The target is an HTH araC/xylS-type domain-containing protein from unclassified Ignavibacteriota.

Target sequence, possibly a single domain: METVENIYHSDMKNDDICVNLYDKDLLEKFILCLLKDIKYSRSVKYYAEILAVSTKKLNYITKKYFGKTAKVYIEERIIENSKKLLSDTPYTVKQISYSMGFTDPTNFNKFFKKHTYITPLMFRQQFIKEHFNHI

Starting minibinder: EEEEEEGFDPKEAFDELAESPDPLKFLEALLKKLKKKGKKKPKALRFFRLMVLYVYSVEEEQGLSEESLERLYKIYDFVMKELKEAAKEEQ

Structure prediction before any mutation:
Amino acid sequence: METVENIYHSDMKNDDICVNLYDKDLLEKFILCLLKDIKYSRSVKYYAEILAVSTKKLNYITKKYFGKTAKVYIEERIIENSKKLLSDTPYTVKQISYSMGFTDPTNFNKFFKKHTYITPLMFRQQFIKEHFNHI
Amino acid sequence: EEEEEEGFDPKEAFDELAESPDPLKFLEALLKKLKKKGKKKPKALRFFRLMVLYVYSVEEEQGLSEESLERLYKIYDFVMKELKEAAKEEQ
């Protein structure tokens, strides 16, 4: 479900883009790195160093294939991971914020609301209500 | 289907939960009914899990107390154990 391959295909901006094997390998390793340990507190440089590439190269491939900078992509992955934790676990918003690398839960709330327009608690409640409304 | 015939309707149960003045007490009462029935259907357990998560969110919004956490954990732990057992039968 949350496989590197599924995320890769979901996040490609254009299905028609011809991706050489070198770039594909790098994108998949980036996604894998984020799946294993994504933190808001870590810079694009941190991830680029793990991948043994420059930040310029990492931004180039995320812009070319995902249509966004590496930083924006990381932020969207944090949002998606947060949504999964909110829907799938009993972790509190505070616990989720720390797991995503925020030192202050208030900053996580602002970040989440900026991207989703609702608070994390409102998201959890709406997600559950919508599930029951579909039955 | 069988839950509806036994008087359990997940949507109706959730609507009652959402309107309850004490959602945690509502869950505990529902848990007692589920324990008395013996065999539990995986679909009903998955709905019940979502009800537990909903109550976690309500309690957190109101200032989650240590007492409420312990009560919710007992319910959540039971549901997850039952879901593990049900998953073995589905595979």

Every structure and outcome here is a computed prediction, untested by experiment.

## Round 1

Q: What happens with L50E/L53V, in the binder's third helix?

A: Predicted affinity falls, so the starting sequence remains the working design. Leu50 packs against target His131 and Phe132, and Leu53 against target Thr89 and Pro90, but the variant has no reliable pose. Adding charge and shortening a hydrophobic side chain could each spoil that packing.

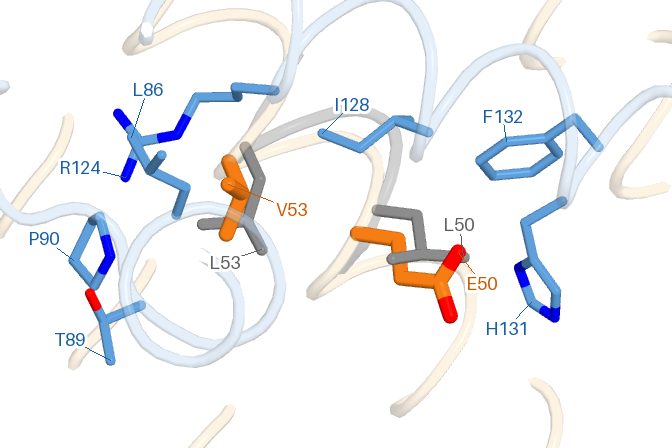
L50E/L53V near target Thr89, Pro90, His131 and Phe132, with old side chains gray, new ones orange and target residues blue. The close-ups each come from a single predicted structure, whose polar contacts are dashed; the text counts only contacts that most of the models share.

## Round 2

Q: How does L50H/Y56Q fare, in the same helix?

A: Predicted affinity holds about level, and the pair is not adopted. His50 keeps leucine's contacts. Gln56 lies against target Pro90, as tyrosine did, and adds a hydrogen bond to its backbone. Binder Tyr73 and Tyr76 also gain hydrogen bonds, so extra bonds alone do not guarantee improvement.

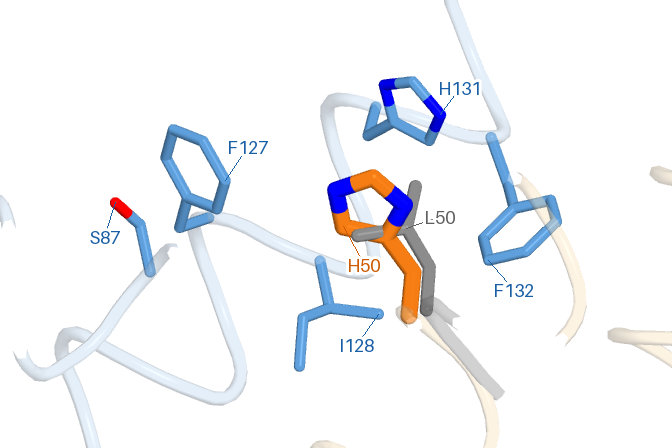
L50H beside target His131 and Phe132.

## Round 3

Q: What about F47V/E60I, toward opposite ends of helix 3?

A: The modelled interaction gets much weaker, and no dependable pose emerges. Phe47 normally meets target His131, Phe132 and Ile135. Glu60 rests on target Thr92, Val93 and Leu121 and hydrogen-bonds to the Val93 backbone. Isoleucine's side chain cannot make that bond, a plausible cost.

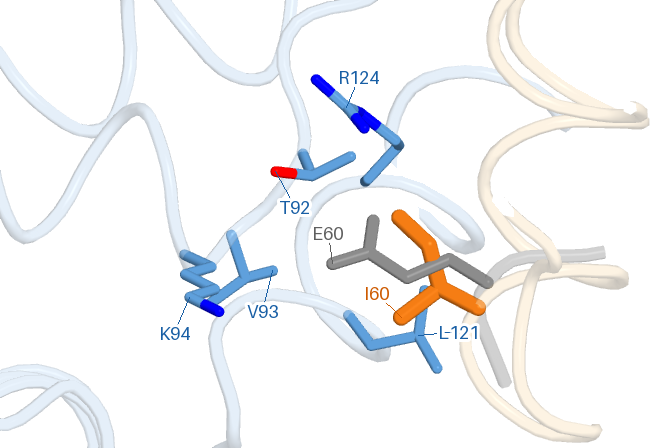
E60I near target Thr92, Val93, Leu121 and Arg124.

## Round 4

Q: What follows from the more polar pair L53E/V58T?

A: It is computed to be strongly unfavorable, with the binder's placement uncertain. Val58 only grazes target Gln125, so suspicion falls on position 53, where a carboxylate replaces the leucine covering target Thr89 and Pro90.

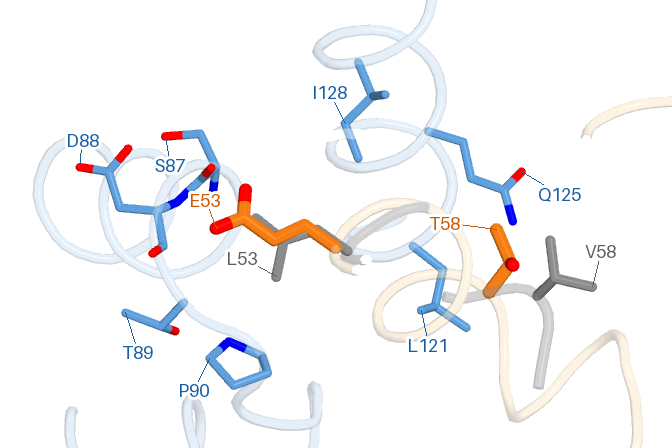
L53E/V58T overlaid on the working design's pose, near target Thr89, Pro90 and Gln125.

## Round 5

Q: And L53T/E61F, again in helix 3?

A: Predicted affinity falls sharply, leaving no trustworthy pose. Threonine offers the target's Pro90 loop less nonpolar surface than leucine, while phenylalanine cannot reproduce Glu61's hydrogen bond to target Gln125. Either could contribute.

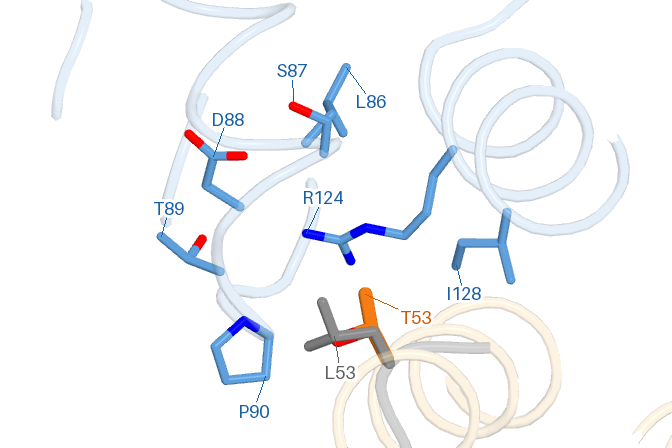
L53T beside target Thr89 and Pro90.

## Round 6

Q: How does P10A/R49S, spanning helices 1 and 3, compare?

A: The modelled interaction gets weaker, and the pose becomes uncertain. Pro10 packs on target Phe132, and Arg49 hydrogen-bonds to the backbone of target Asp88. Serine is probably too short to bridge that gap.

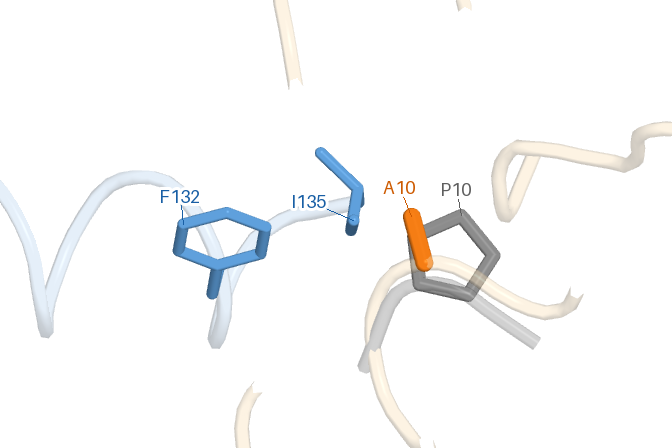
P10A near target Phe132 and Ile135.

## Round 7

Q: What if F14Y/Y54F adds a hydroxyl in helix 1 and removes one in helix 3?

A: The swap is computed to be very unfavorable, yielding no reliable pose. Phe14 nestles against target Ile128, Lys129 and Phe132, and Tyr54 against target Gln125 and Ile128. A hydroxyl may fit poorly at 14 or be needed at 54; the pair cannot tell us which.

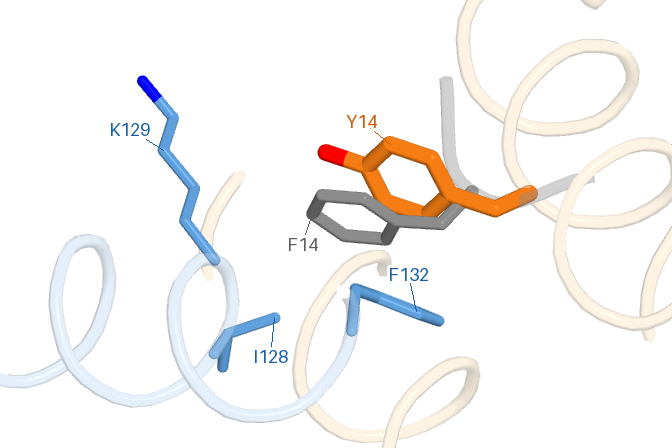
F14Y among target Ile128, Lys129 and Phe132.

## Round 8

Q: What do the arginines of F47R/E61R do?

A: Predicted affinity barely moves, and the working design stays. Arg47 keeps target Phe132 and Ile135 but loses His131. Arg61 gives up the hydrogen bond to target Gln125, merely brushing it. New packing by binder Arg46 and Leu50 on target Ile135 may compensate.

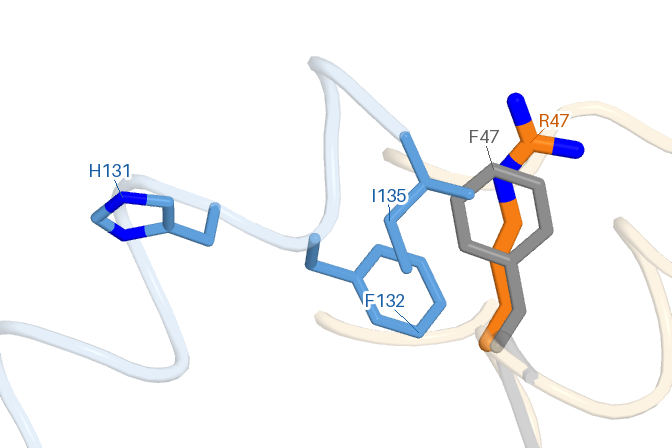
F47R near target His131, Phe132 and Ile135.

## Round 9

Q: Where does V55A/Y56F, in mid-helix 3, lead?

A: Predicted affinity rises, and this becomes the working design. Position 55 has no lasting target contact before or after. Phe56 keeps tyrosine's packing on target Pro90, and binder Tyr73 joins it. Aromatic rings suit proline's nonpolar ring, which may explain the gain, though neither mutation is isolated.

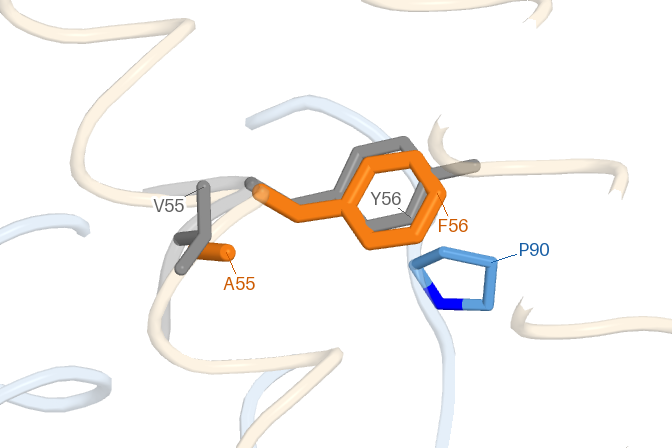
V55A/Y56F with target Pro90.

## Round 10

Q: What happens when P10A/F47N shrinks side chains in helices 1 and 3?

A: The modelled interaction gets stronger, and both mutations carry forward. Ala10 and Asn47 keep target Phe132 but release Ile135, as does binder Lys11. Asn47's amide hydrogen-bonds to target His131, perhaps outweighing the lost packing. With Ala10 tolerated here, R49S looks the likelier liability in round 6.

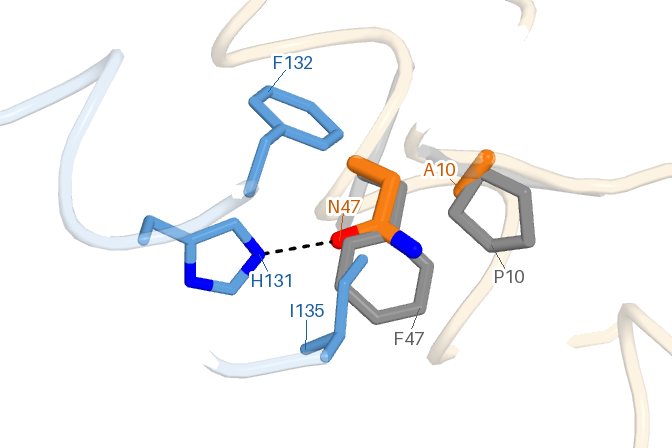
P10A/F47N near target His131, Phe132 and Ile135.

## Round 11

Q: And when A18M/L50Y enlarges side chains in those helices?

A: This is computed to be favorable and gives a new working design. Met18 reaches target Lys129, where alanine had no steady contact. Tyr50 retains leucine's packing on target Ile128, His131 and Phe132 and adds Phe127. Both plausibly cover more nonpolar surface, although binder Tyr54 loses its contact with Lys129.

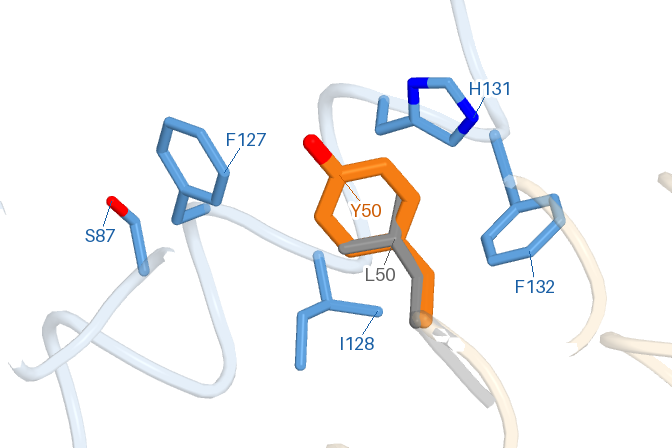
L50Y against target Phe127, Ile128, His131 and Phe132.

## Round 12

Q: What comes of L53F/F56A, which shifts a ring along helix 3?

A: Predicted affinity falls, and the pair is dropped. Phe53 extends leucine's contacts to target Ser87 and Asp88, but binder Arg49 loses its backbone hydrogen bond to Asp88. Ala56 scarcely reaches target Pro90, which phenylalanine covered. Both losses may count.

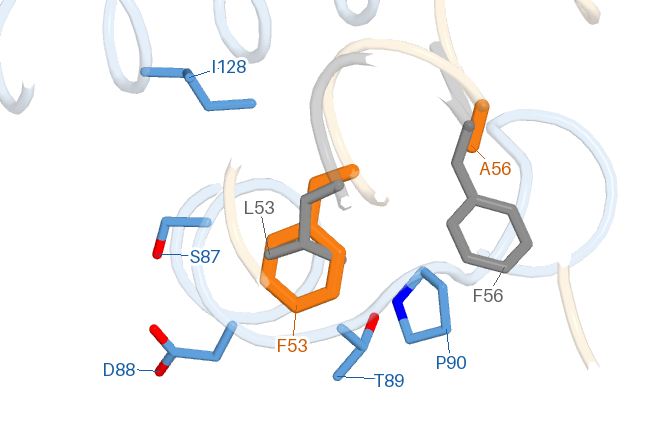
L53F/F56A along target Ser87, Asp88, Thr89 and Pro90.

## Round 13

Q: How does M51I/Y76H, in helices 3 and 4, perform?

A: The modelled interaction gets weaker. Ile51 still meets target Phe132 and His76 still meets target Pro90, like their predecessors, and binder Tyr54 regains target Lys129. The contacts do not explain the decline.

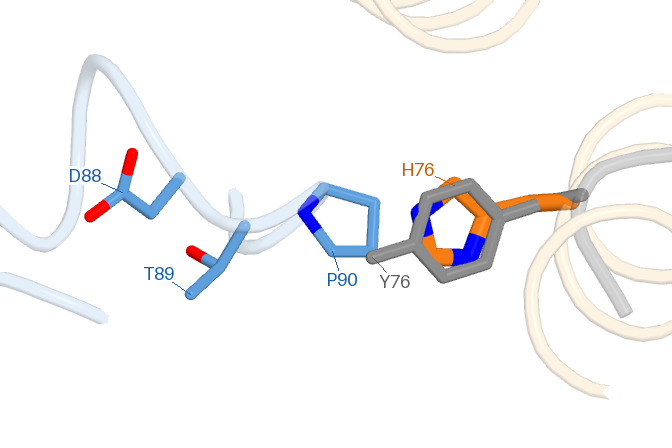
Y76H near target Asp88, Thr89 and Pro90.

## Round 14

Q: What about N47R/Y73R, also in helices 3 and 4?

A: Predicted affinity falls steeply. Arg47 keeps target Phe132 but trades the His131 hydrogen bond for packing and a backbone bond at target Ile135. Arg73 hardly reaches target Pro90, where tyrosine packed. Since Arg47 was tolerated in round 8, losing Tyr73 may matter more, though that comparison was against Phe47.

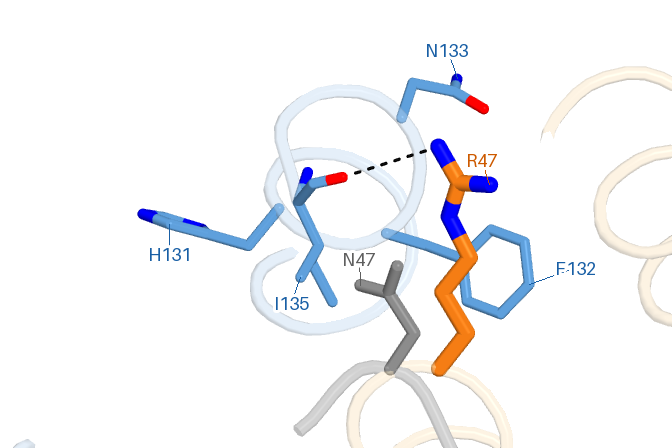
N47R beside target His131, Phe132 and Ile135.

## Round 15

Q: What does V58I/Y76K bring?

A: It is computed to be highly unfavorable. Ile58, like valine, just skims target Gln125. Lys76 still touches target Pro90, but binder Tyr73 no longer does. A flexible, charged chain probably supports this aromatic cluster less well than tyrosine.

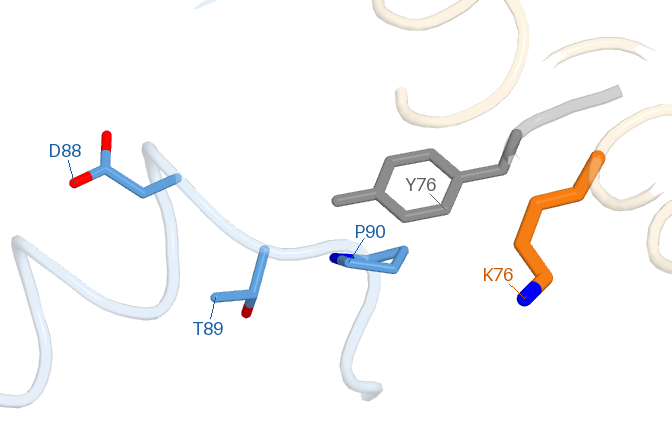
Y76K near target Asp88, Thr89 and Pro90.

## Round 16

Q: How does L53Y/L64Y, in helix 3 and the following loop, turn out?

A: The modelled interaction gets weaker. Tyr64 packs on target Thr92, which leucine only grazed. Tyr53 keeps the loop packing and hydrogen-bonds to the target's Asp88 backbone, but binder Arg49 loses its bond there and Tyr73 leaves target Pro90. As in round 12, a ring at 53 may crowd its neighbors.

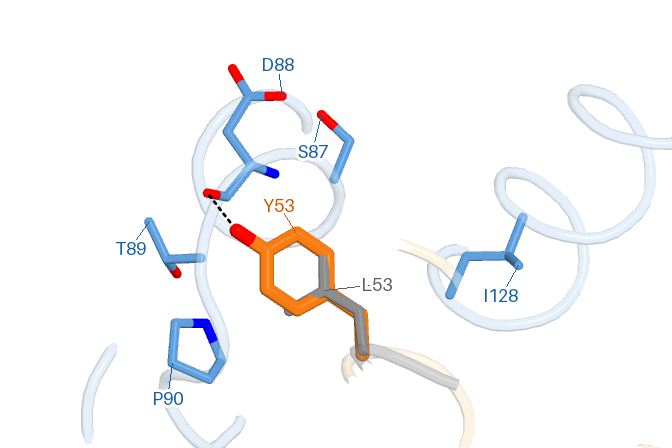
L53Y against target Asp88, Thr89 and Pro90.

## Round 17

Q: What happens with the charged substitutions Y54E/E60K in helix 3?

A: Predicted affinity falls a long way, and no credible pose remains. Tyr54 packs on target Ile128, an unlikely partner for glutamate. In the working design, Glu60 forms a salt bridge with target Arg124 besides bonding to the Val93 backbone. Lysine would be expected to repel that arginine.

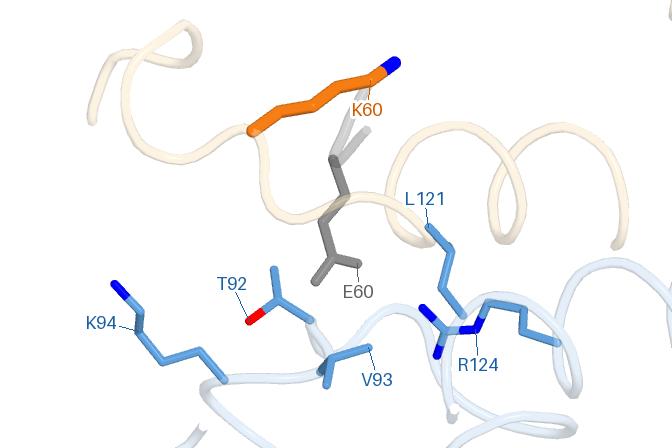
E60K near target Thr92, Val93 and Arg124.

## What the predictions favor

The best design is the one from round 11, carrying P10A/A18M/F47N/L50Y/V55A/Y56F. Its interface is modelled with confidence, and its predicted binding is much stronger than at the start.

Final sequence: EEEEEEGFDAKEAFDELMESPDPLKFLEALLKKLKKKGKKKPKALRNFRYMVLYAFSVEEEQGLSEESLERLYKIYDFVMKELKEAAKEEQ

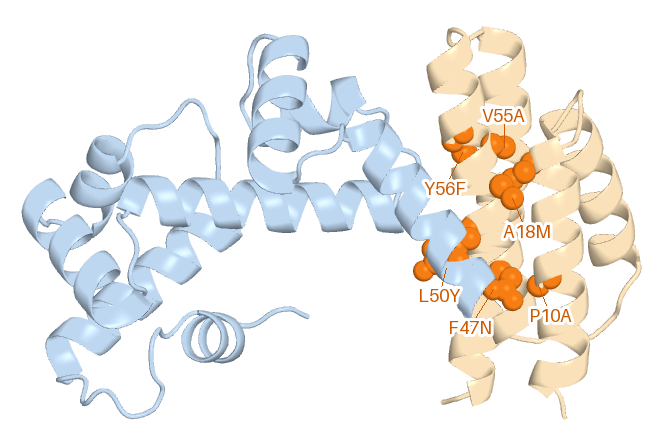
The final complex, with the target pale blue, the binder pale orange and side chains that differ from the start as orange spheres.

The predictions favor covering two target patches, though paired mutations leave each position's share an inference. The helical face bearing Phe127, Ile128, Lys129, His131 and Phe132 suits large aromatic or nonpolar side chains: binder Phe14, Met18, Tyr50, Met51 and Tyr54. The loop around target Pro90 suits a medium aliphatic residue, Leu53, alongside the rings of Phe56, Tyr73 and Tyr76.

Polar groups fit where they have partners. Binder Asn47 pairs with target His131, Arg49 with the Asp88 backbone, Ser57 and Glu61 with Gln125, and Glu60 with Arg124 and the Val93 backbone.

The predictions argue against acidic residues at binder positions 50, 53 and 54, smaller or aromatic replacements for Leu53, stripping rings from around target Pro90, and losing the negative charge at 60. Extra contacts tend to be a poor bargain when they displace the ones already holding these patches.